# Minibinder mutants against a Levilinea saccharolytica phosphohydrolase

Target, a phosphohydrolase from Levilinea saccharolytica: MDEEWLEFLITIAGQLSIAVENAILFSDLQQSNRELAEAYDATIEGWSRALDLRDKETEGHTRRVTEMTLRLAEAMGVSGEERVYYRRGALLHDIGKMGIPDSILLKPGSLTTEEWAIMRRHPSYAQAMLSPIPYLWQSLDIPYSHHERWDGSGYPRGLKGELIPLAARIFAVVDVWDALTSNRPYRPAWGEEEALAYIRDQAGKHFDPAVVNIFLENYPEWTKT

Starting binder: MSALVRAVPEQFYEVFLRFLERAARERAEDGDGDEDEAAEWLREQQRRLDRLYREGLEIIASQ

Folding the sequences together gives this model.
Amino acid sequence: MDEEWLEFLITIAGQLSIAVENAILFSDLQQSNRELAEAYDATIEGWSRALDLRDKETEGHTRRVTEMTLRLAEAMGVSGEERVYYRRGALLHDIGKMGIPDSILLKPGSLTTEEWAIMRRHPSYAQAMLSPIPYLWQSLDIPYSHHERWDGSGYPRGLKGELIPLAARIFAVVDVWDALTSNRPYRPAWGEEEALAYIRDQAGKHFDPAVVNIFLENYPEWTKT
Amino acid sequence: MSALVRAVPEQFYEVFLRFLERAARERAEDGDGDEDEAAEWLREQQRRLDRLYREGLEIIASQ
Repeated sequence: MDEEWLEFLITIAGQLSIAVENAILFSDLQQSNRELAEAYDATIEGWSRALDLRDKETEGHTRRVTEMTLRLAEAMGVSGEERVYYRRGALLHDIGKMGIPDSILLKPGSLTTEEWAIMRRHPSYAQAMLSPIPYLWQSLDIPYSHHERWDGSGYPRGLKGELIPLAARIFAVVDVWDALTSNRPYRPAWGEEEALAYIRDQAGKHFDPAVVNIFLENYPEWTKT
Repeated sequence: MSALVRAVPEQFYEVFLRFLERAARERAEDGDGDEDEAAEWLREQQRRLDRLYREGLEIIASQ
């Protein structure tokens, strides 16, 4: 047997062994990433569901708003990867209410000016609560900024116009839509036309006009079965 | 895999508890703050956090 031929075969076998090992390691890493994502997403959904029940929201509020946020984001050209971040943020948008006293959070009537000042802290609380979790760093826009208003009159930072993250601008329209079109303990749901008229009227005030335009163009498609 | 399913909800719980503990200290240190009111607030929020944590674990287990 030629010694050079044997050394060549040993070298090829070694290179093949490394390639196979790298393929296995890559597959294991991908599986671990999927398992991690599943654990985080299940955890996020658990926290979101429990918080909705605590706030006496209509059943399924956060789920409906999250789903419609993703559809509106898709219609605006947001990538599938970024929509994963939108989903996580939308599910946790009100987590900062954990910092609000029950006497304010669960109050049956109108809040006083001082009580509103405390309630308006919840987006900053959400930022403080979620920012120590690196997995969520790309998902903070909605929790932090979902009460910013296009005209700069919102909170917590008073961001104006395009300084508001796109995710938060999208979420704001959908959140108000769900609130208007859902029955509440203190008022019945608005009619669809009344809610649409309100959203249209708020373009350039509460809402980004470009987001409102896409919402109005696409809403009928999202309610078809 | 099983350890991950418990570790992630626990990570959230611990991070949120540390936030609540800090918020309680800030309430007690403000000029209008009352140490007894801040402590009672913290106990209330910790009970809420415990419920959210258990409910989250139940949702994970149902999958």

All structures and binding outcomes described here are computed by a model rather than measured.

## Valine 8 to leucine, leucine 49 to tyrosine, leucine 52 to histidine

This mutant is predicted to weaken binding greatly, and the starting binder remains the parent. In the parent, Val8 on the first helix rests against target Ala39, Tyr40 and Thr43, while Leu49 and Leu52 on the second both meet target Trp47 and Met98. Bulkier or more polar replacements may fit these surfaces poorly, but the mutant cannot be placed reliably on the target, so its contacts are unknown.

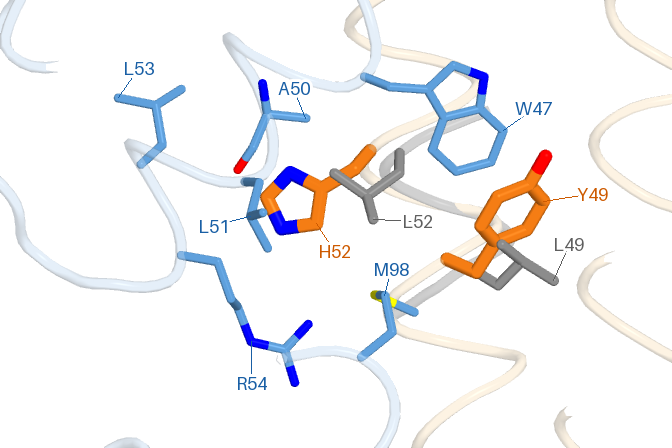
Leucine 52 to histidine and leucine 49 to tyrosine, overlaid on the parent's pose near target Trp47 and Met98, with old side chains gray, new ones orange and target residues blue. In every panel, a dashed line is a polar contact in that particular model; the text goes by what most predictions agree on, which may be fewer bonds.

## Proline 9 to serine

Computed binding goes up, and this mutant becomes the parent. Binder Pro9 only leans on target Thr43, whereas serine forms a hydrogen bond to it. Nearby, binder Leu4 and Val5 take over contact with target Ala39 from Val8. The gain may come from the hydroxyl group, from relieving proline's constraint on the helix, or both.

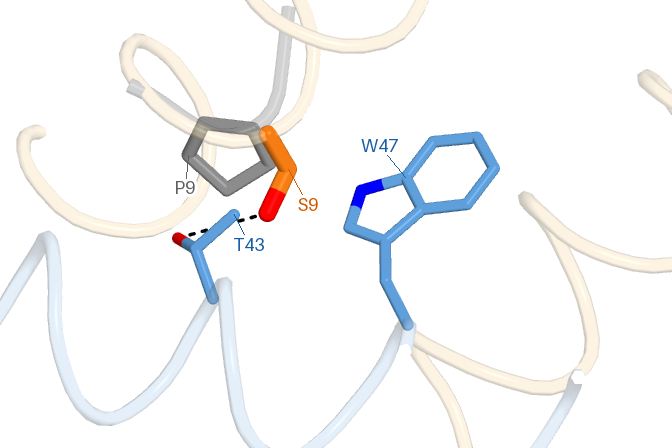
Proline 9 to serine, with target Thr43 and Trp47.

## Serine 9 to proline, glutamate 37 to alanine, tryptophan 41 to tyrosine

The combination is predicted to be neutral and is not kept. Restoring proline removes the hydrogen bond to target Thr43, but binder Tyr41 bonds to the backbone of target Gly99, in a region the tryptophan only grazes. These effects may cancel. Binder position 37 has no lasting contact in either form.

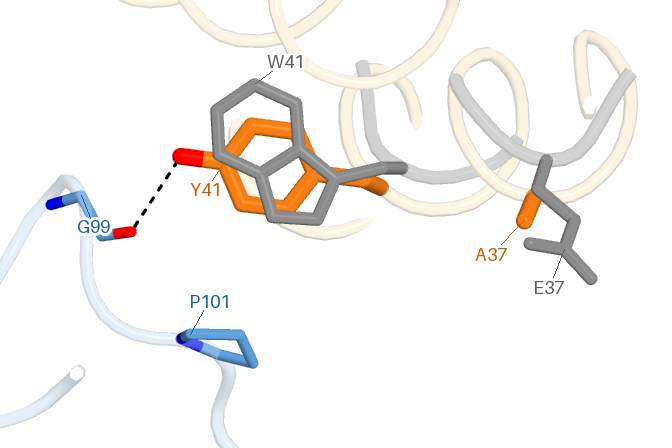
Tryptophan 41 to tyrosine and glutamate 37 to alanine, with target Gly99 and Pro101.

## Phenylalanine 12 to isoleucine, leucine 49 to isoleucine, glutamine 63 to tryptophan

The mutant ranks worse, so the parent stands. Binder Phe12 spans a largely nonpolar patch of target Tyr40, Thr43, Ile44, Trp47, Ile133 and Leu136; the shorter isoleucine misses Ile44 and Leu136. Binder Ile49 keeps the leucine's partners, and the terminal Trp63 settles against target Ala42 and Glu45. Thinner packing at position 12 may contribute, though its effect is not isolated.

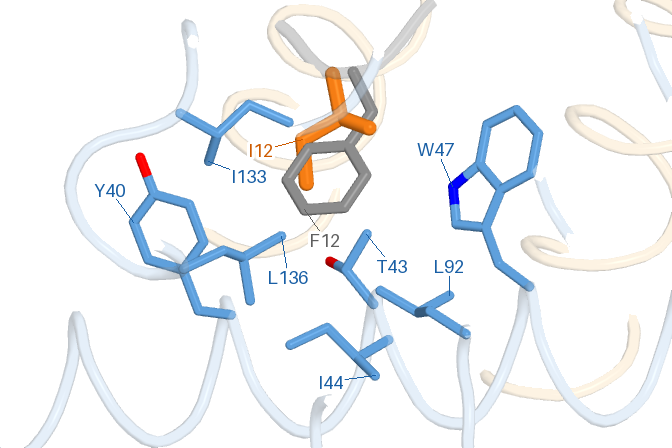
Phenylalanine 12 to isoleucine, among target Tyr40, Thr43, Ile44, Trp47, Ile133 and Leu136.

## Phenylalanine 12 to alanine

The modelled interaction gets much weaker, and the mutation is discarded. Of the patch covered by the binder's ring, alanine reaches only target Trp47. Binder Phe16 gains contact with target Ile133, apparently without making up the loss. This single mutation suggests that position 12 needs substantial nonpolar bulk.

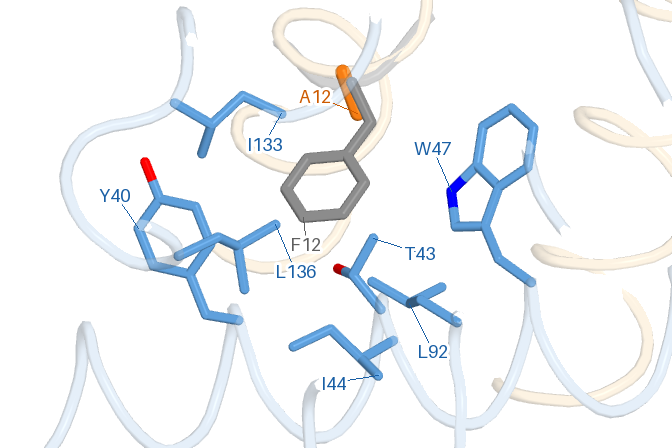
Phenylalanine 12 to alanine, among target Tyr40, Thr43, Ile44, Trp47, Ile133 and Leu136.

## Leucine 4 to tryptophan, glutamine 11 to phenylalanine, leucine 52 to tyrosine

Computed binding holds level, and the parent is retained. Binder Trp4 keeps target Leu36 but loses Glu35 and Ala39. Binder position 11 trades a hydrogen bond to target Tyr40 for packing against Ile133. Binder Tyr52 preserves the leucine's contacts with target Trp47, Ala50, Leu51, Arg54 and Met98, so this site appears to have room for a ring.

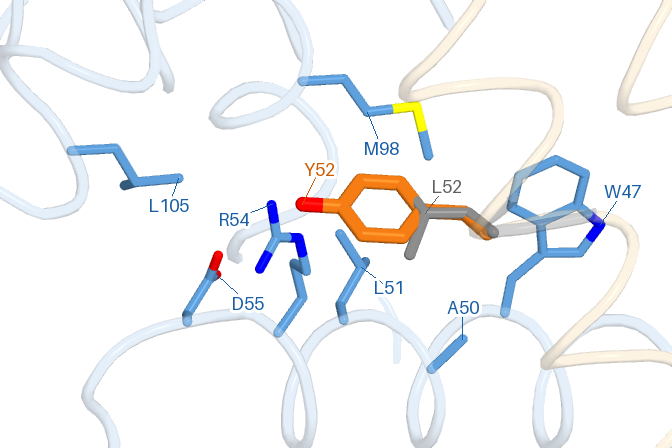
Leucine 52 to tyrosine, with target Trp47, Ala50, Leu51, Arg54 and Met98.

## Tyrosine 13 to histidine

This mutation is predicted to be neutral and is not carried forward. Binder Tyr13 only brushes target Trp47, while histidine lies more firmly against it. Closer contact from a smaller, more polar ring seems to add little here.

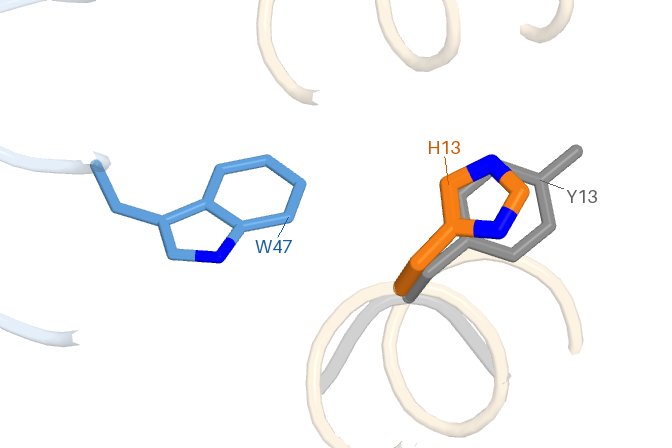
Tyrosine 13 to histidine, beside target Trp47.

## Serine 9 to aspartate, phenylalanine 12 to methionine, glutamate 55 to aspartate

The mutant ranks about level with the parent, which stays. Binder Asp9 packs against target Thr43 and hydrogen-bonds to Trp47. Binder Met12 retains target Thr43, Trp47 and Ile133 but gives up Tyr40, Ile44 and Leu136. Either acid at binder position 55 scarcely reaches target Ala50.

Methionine loses more partners than isoleucine does, so the contact pattern alone does not explain the outcome. Its flexible chain may fill the space adequately, or Asp9 may compensate.

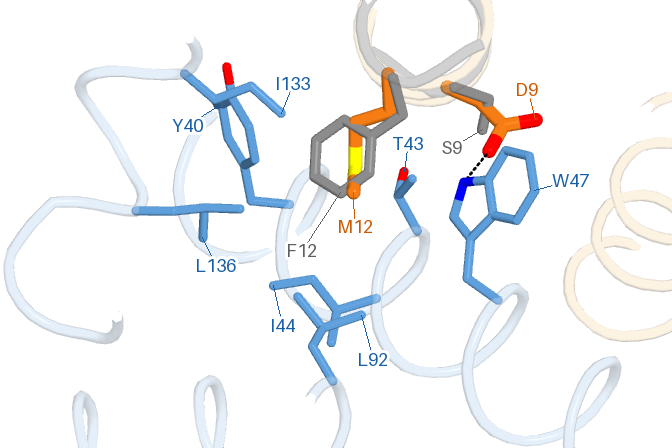
Phenylalanine 12 to methionine and serine 9 to aspartate, with target Tyr40, Thr43, Trp47 and Ile133.

## Phenylalanine 19 to methionine

Computed binding goes down, and the parent keeps its phenylalanine. Both binder side chains touch target Tyr125, Ala128 and Met129, while the hydrogen bond from binder Ser9 moves from target Thr43 to Trp47. The contacts offer no clear cause, although a flat, rigid ring may cover this surface better than a flexible chain.

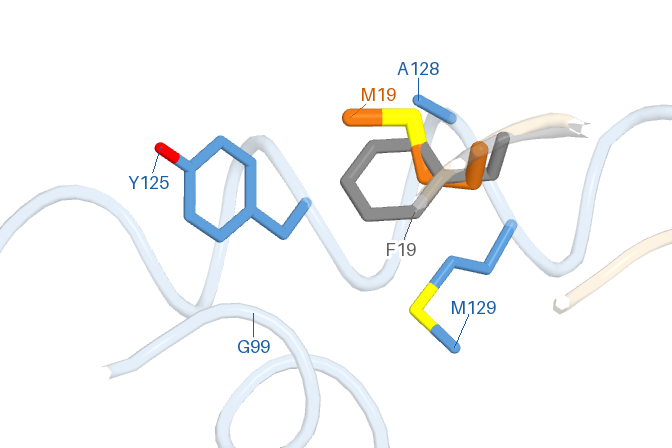
Phenylalanine 19 to methionine, with target Tyr125, Ala128 and Met129.

## Phenylalanine 16 to tyrosine, leucine 49 to valine, isoleucine 59 to lysine

These mutations are predicted to be strongly deleterious and are dropped. Binder Phe16 sits among target Trp47, Ile95, Met129 and Leu130. Tyrosine exchanges Leu130 for Met98 and brings a hydroxyl into nonpolar surroundings. Binder Val49 loses target Trp47 and hardly reaches Met98, while binder Lys59 loses target Ala50 and places a positive charge beside Arg49. Any of these changes could contribute.

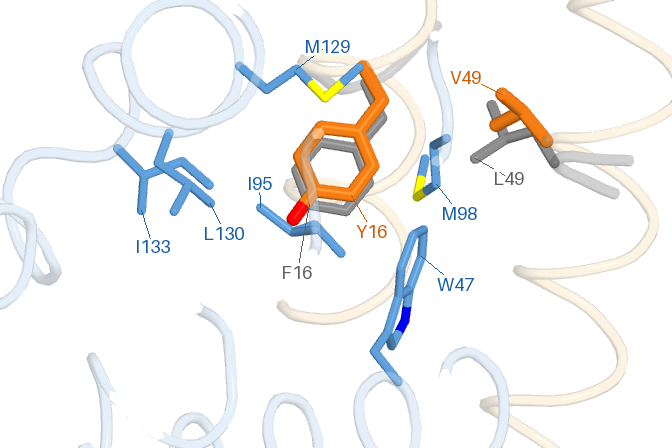
Phenylalanine 16 to tyrosine and leucine 49 to valine, with target Trp47, Ile95, Met98, Met129 and Leu130.

## Leucine 4 to isoleucine, tyrosine 53 to phenylalanine, isoleucine 60 to tyrosine

The modelled interaction is essentially unchanged, as is the choice of parent. Binder Ile4 keeps only target Ala39, and binder Tyr60 keeps target Ala42 but loses Gly46. Binder Phe53 meets target Trp47 as the tyrosine does, suggesting that the hydroxyl is dispensable. The contacts near the binder's ends appear forgiving.

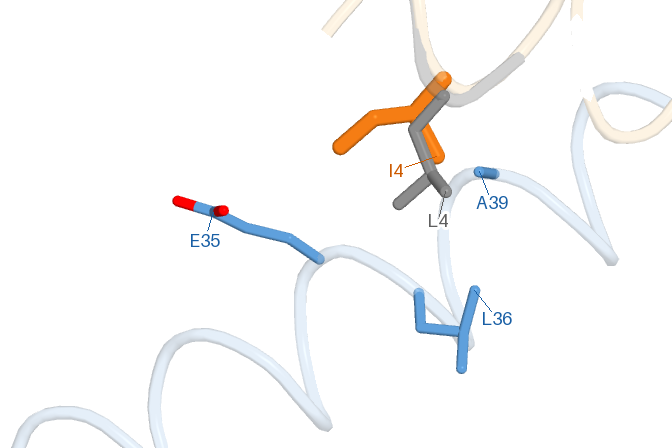
Leucine 4 to isoleucine, with target Glu35, Leu36 and Ala39.

## Leucine 4 to glutamate, phenylalanine 16 to asparagine, leucine 49 to methionine

This mutant ranks far worse and is set aside. Binder Glu4 replaces packing with a negative charge close to target Glu35. The small, polar Asn16 retains only target Met129, and binder Met49 holds target Met98 but loses Trp47. Charge repulsion and reduced cover of Trp47 are both plausible causes.

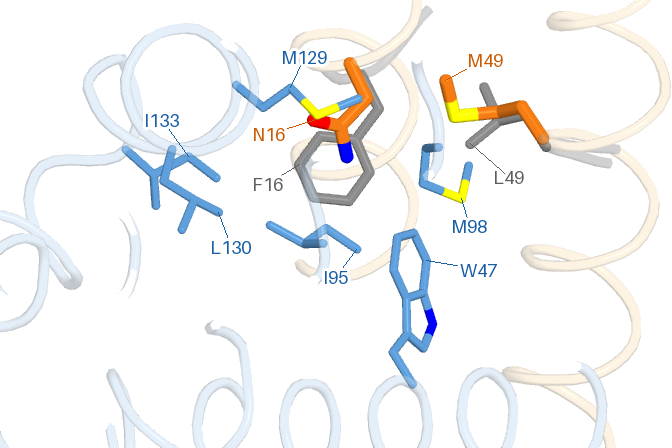
Phenylalanine 16 to asparagine and leucine 49 to methionine, with target Trp47, Ile95, Met98, Met129 and Leu130.

## Serine 9 to proline, tyrosine 13 to phenylalanine, glutamine 45 to arginine

Computed binding barely moves, and the parent is retained. Binder Gln45 only skims the target, whereas arginine hydrogen-bonds to the backbone of target Met98 and Ile100 and forms a salt bridge with Asp102. However, binder Arg48 loses its own bond to Ile100, and Pro9 gives up the bond to target Thr43, perhaps offsetting the gain. Binder Phe13, like tyrosine, just grazes target Trp47.

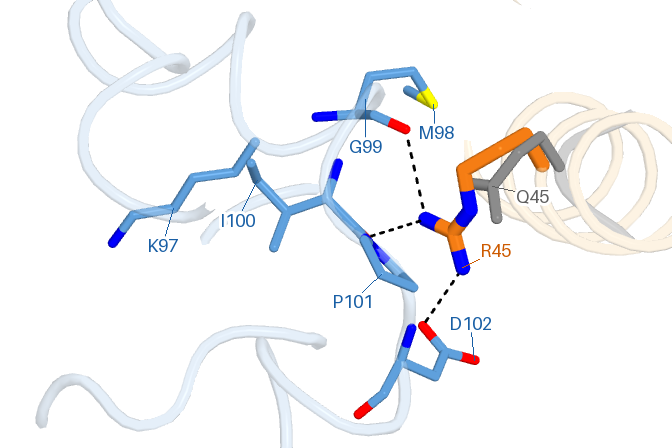
Glutamine 45 to arginine, with target Met98, Gly99, Ile100 and Asp102.

## Phenylalanine 19 to valine, leucine 52 to glycine, tyrosine 53 to aspartate

Binding is predicted to weaken sharply, so none of these mutations is kept. Binder Val19 no longer reaches target Tyr125. Gly52 forfeits nearly all the leucine's packing and may also loosen the binder's helix. Binder Asp53 still touches target Trp47, but offers it a charge in place of a ring. Together they remove much of the binder's nonpolar surface at these sites.

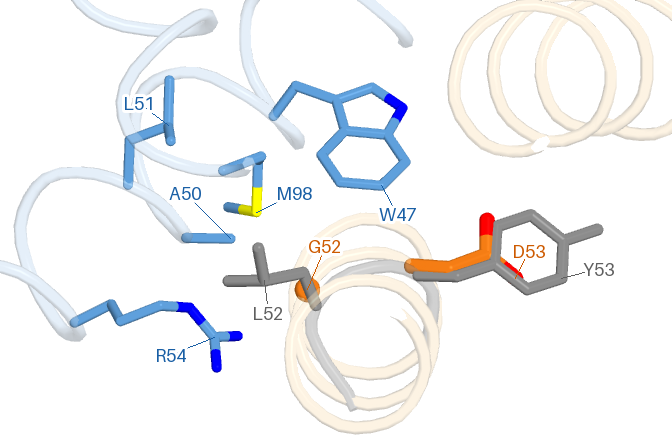
Leucine 52 to glycine and tyrosine 53 to aspartate, with target Trp47, Ala50, Leu51, Arg54 and Met98.

## Tyrosine 13 to leucine, leucine 49 to phenylalanine, leucine 52 to phenylalanine

The modelled interaction becomes far weaker, and the parent stands. Binder Leu13 remains marginal to target Trp47. Binder Phe52 keeps most of its partners, exchanging target Arg54 for Ile95, but Phe49 loses Trp47 and scarcely meets Met98. Since a ring is tolerated at position 52 in an earlier mutant, position 49 is the likelier cause, though adjacent rings could also crowd each other.

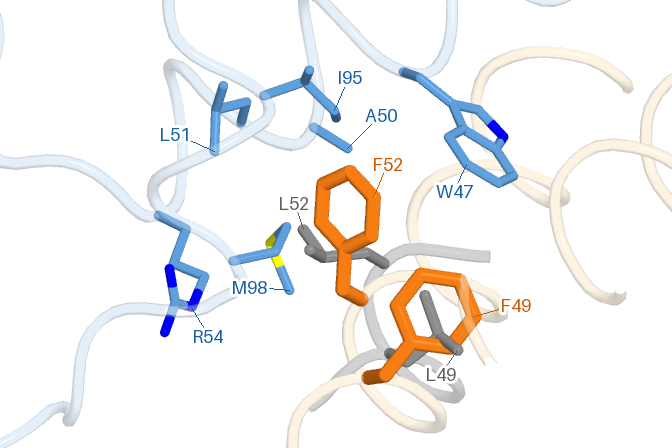
Leucine 52 to phenylalanine and leucine 49 to phenylalanine, with target Trp47, Ala50, Leu51, Ile95 and Met98.

## Valine 5 to threonine, glutamine 45 to arginine, arginine 48 to alanine

The combination is predicted to strengthen binding and becomes the parent. Binder Thr5 keeps target Ala39, loses Ala42 and gains a backbone hydrogen bond to Thr43, while binder Ser9 switches its bond to target Trp47.

Ala48 gives up the old arginine's links to target Ile100 and Asp102, along with its like-charge approach to Arg54. Binder Arg45 takes over, bonding to the backbone of target Met98 and Ile100, packing along Gly99 to Pro101 and pairing with Asp102, although it too lies near Arg54. Binder Arg51 also forms a salt bridge with Asp102. Removing Arg48 may relieve crowding among positive charges, but no mutation's share is isolated.

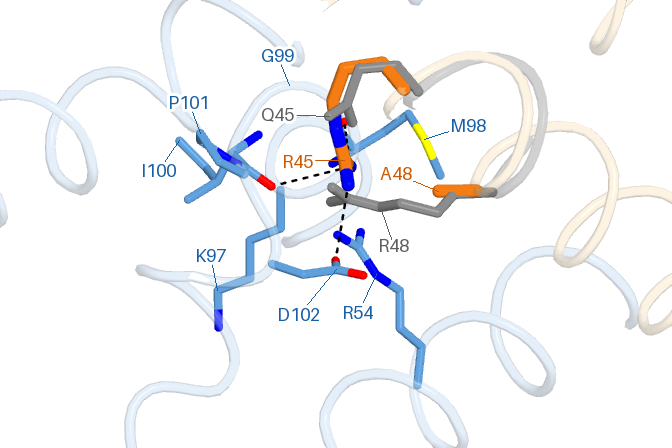
Glutamine 45 to arginine and arginine 48 to alanine, with target Arg54, Met98, Ile100, Pro101 and Asp102.

## The resulting binder

The best design carries Thr5, Ser9, Arg45 and Ala48. It ranks far better than the starting binder, and its interface is predicted with confidence.

Final sequence: MSALTRAVSEQFYEVFLRFLERAARERAEDGDGDEDEAAEWLRERQRALDRLYREGLEIIASQ

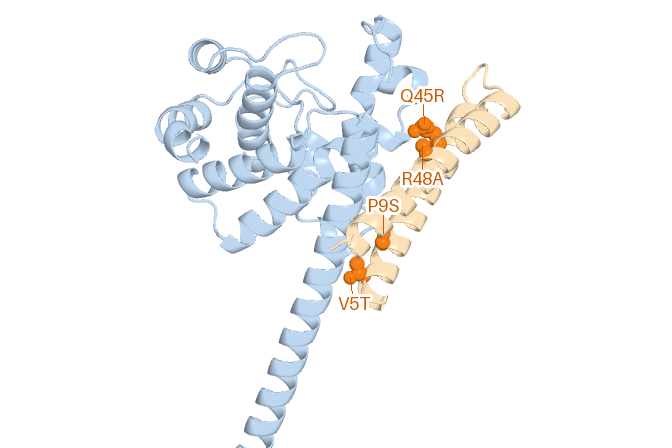
The final complex, with the target pale blue, the binder pale orange and side chains that differ from the start as orange spheres.

## What this target wants from a binder

The predictions favor broad nonpolar cover around target Trp47, Met98, Met129 and Ile133. Binder Phe12 and Phe19 have direct support from single mutations: position 12 needs bulk, with methionine tolerated in one combination, and position 19 prefers the ring. Phe16 and Leu49 are also worth keeping, since every mutant that alters either ranks worse, though always alongside other changes. Position 52 appears to want a sizeable side chain such as leucine or tyrosine.

Around this core, the predictions favor serine at binder position 9, within hydrogen-bonding reach of target Thr43 or Trp47. They also favor Arg45 facing the target's backbone and Asp102, when combined with Ala48 and Thr5. Binder positions 4, 11, 13 and 60 accept some variation without predicted gain. The changes to avoid are those found in the poorly ranked mutants: small or polar residues in the core, replacements for Leu49, and new like charges beside target Glu35 or Arg49.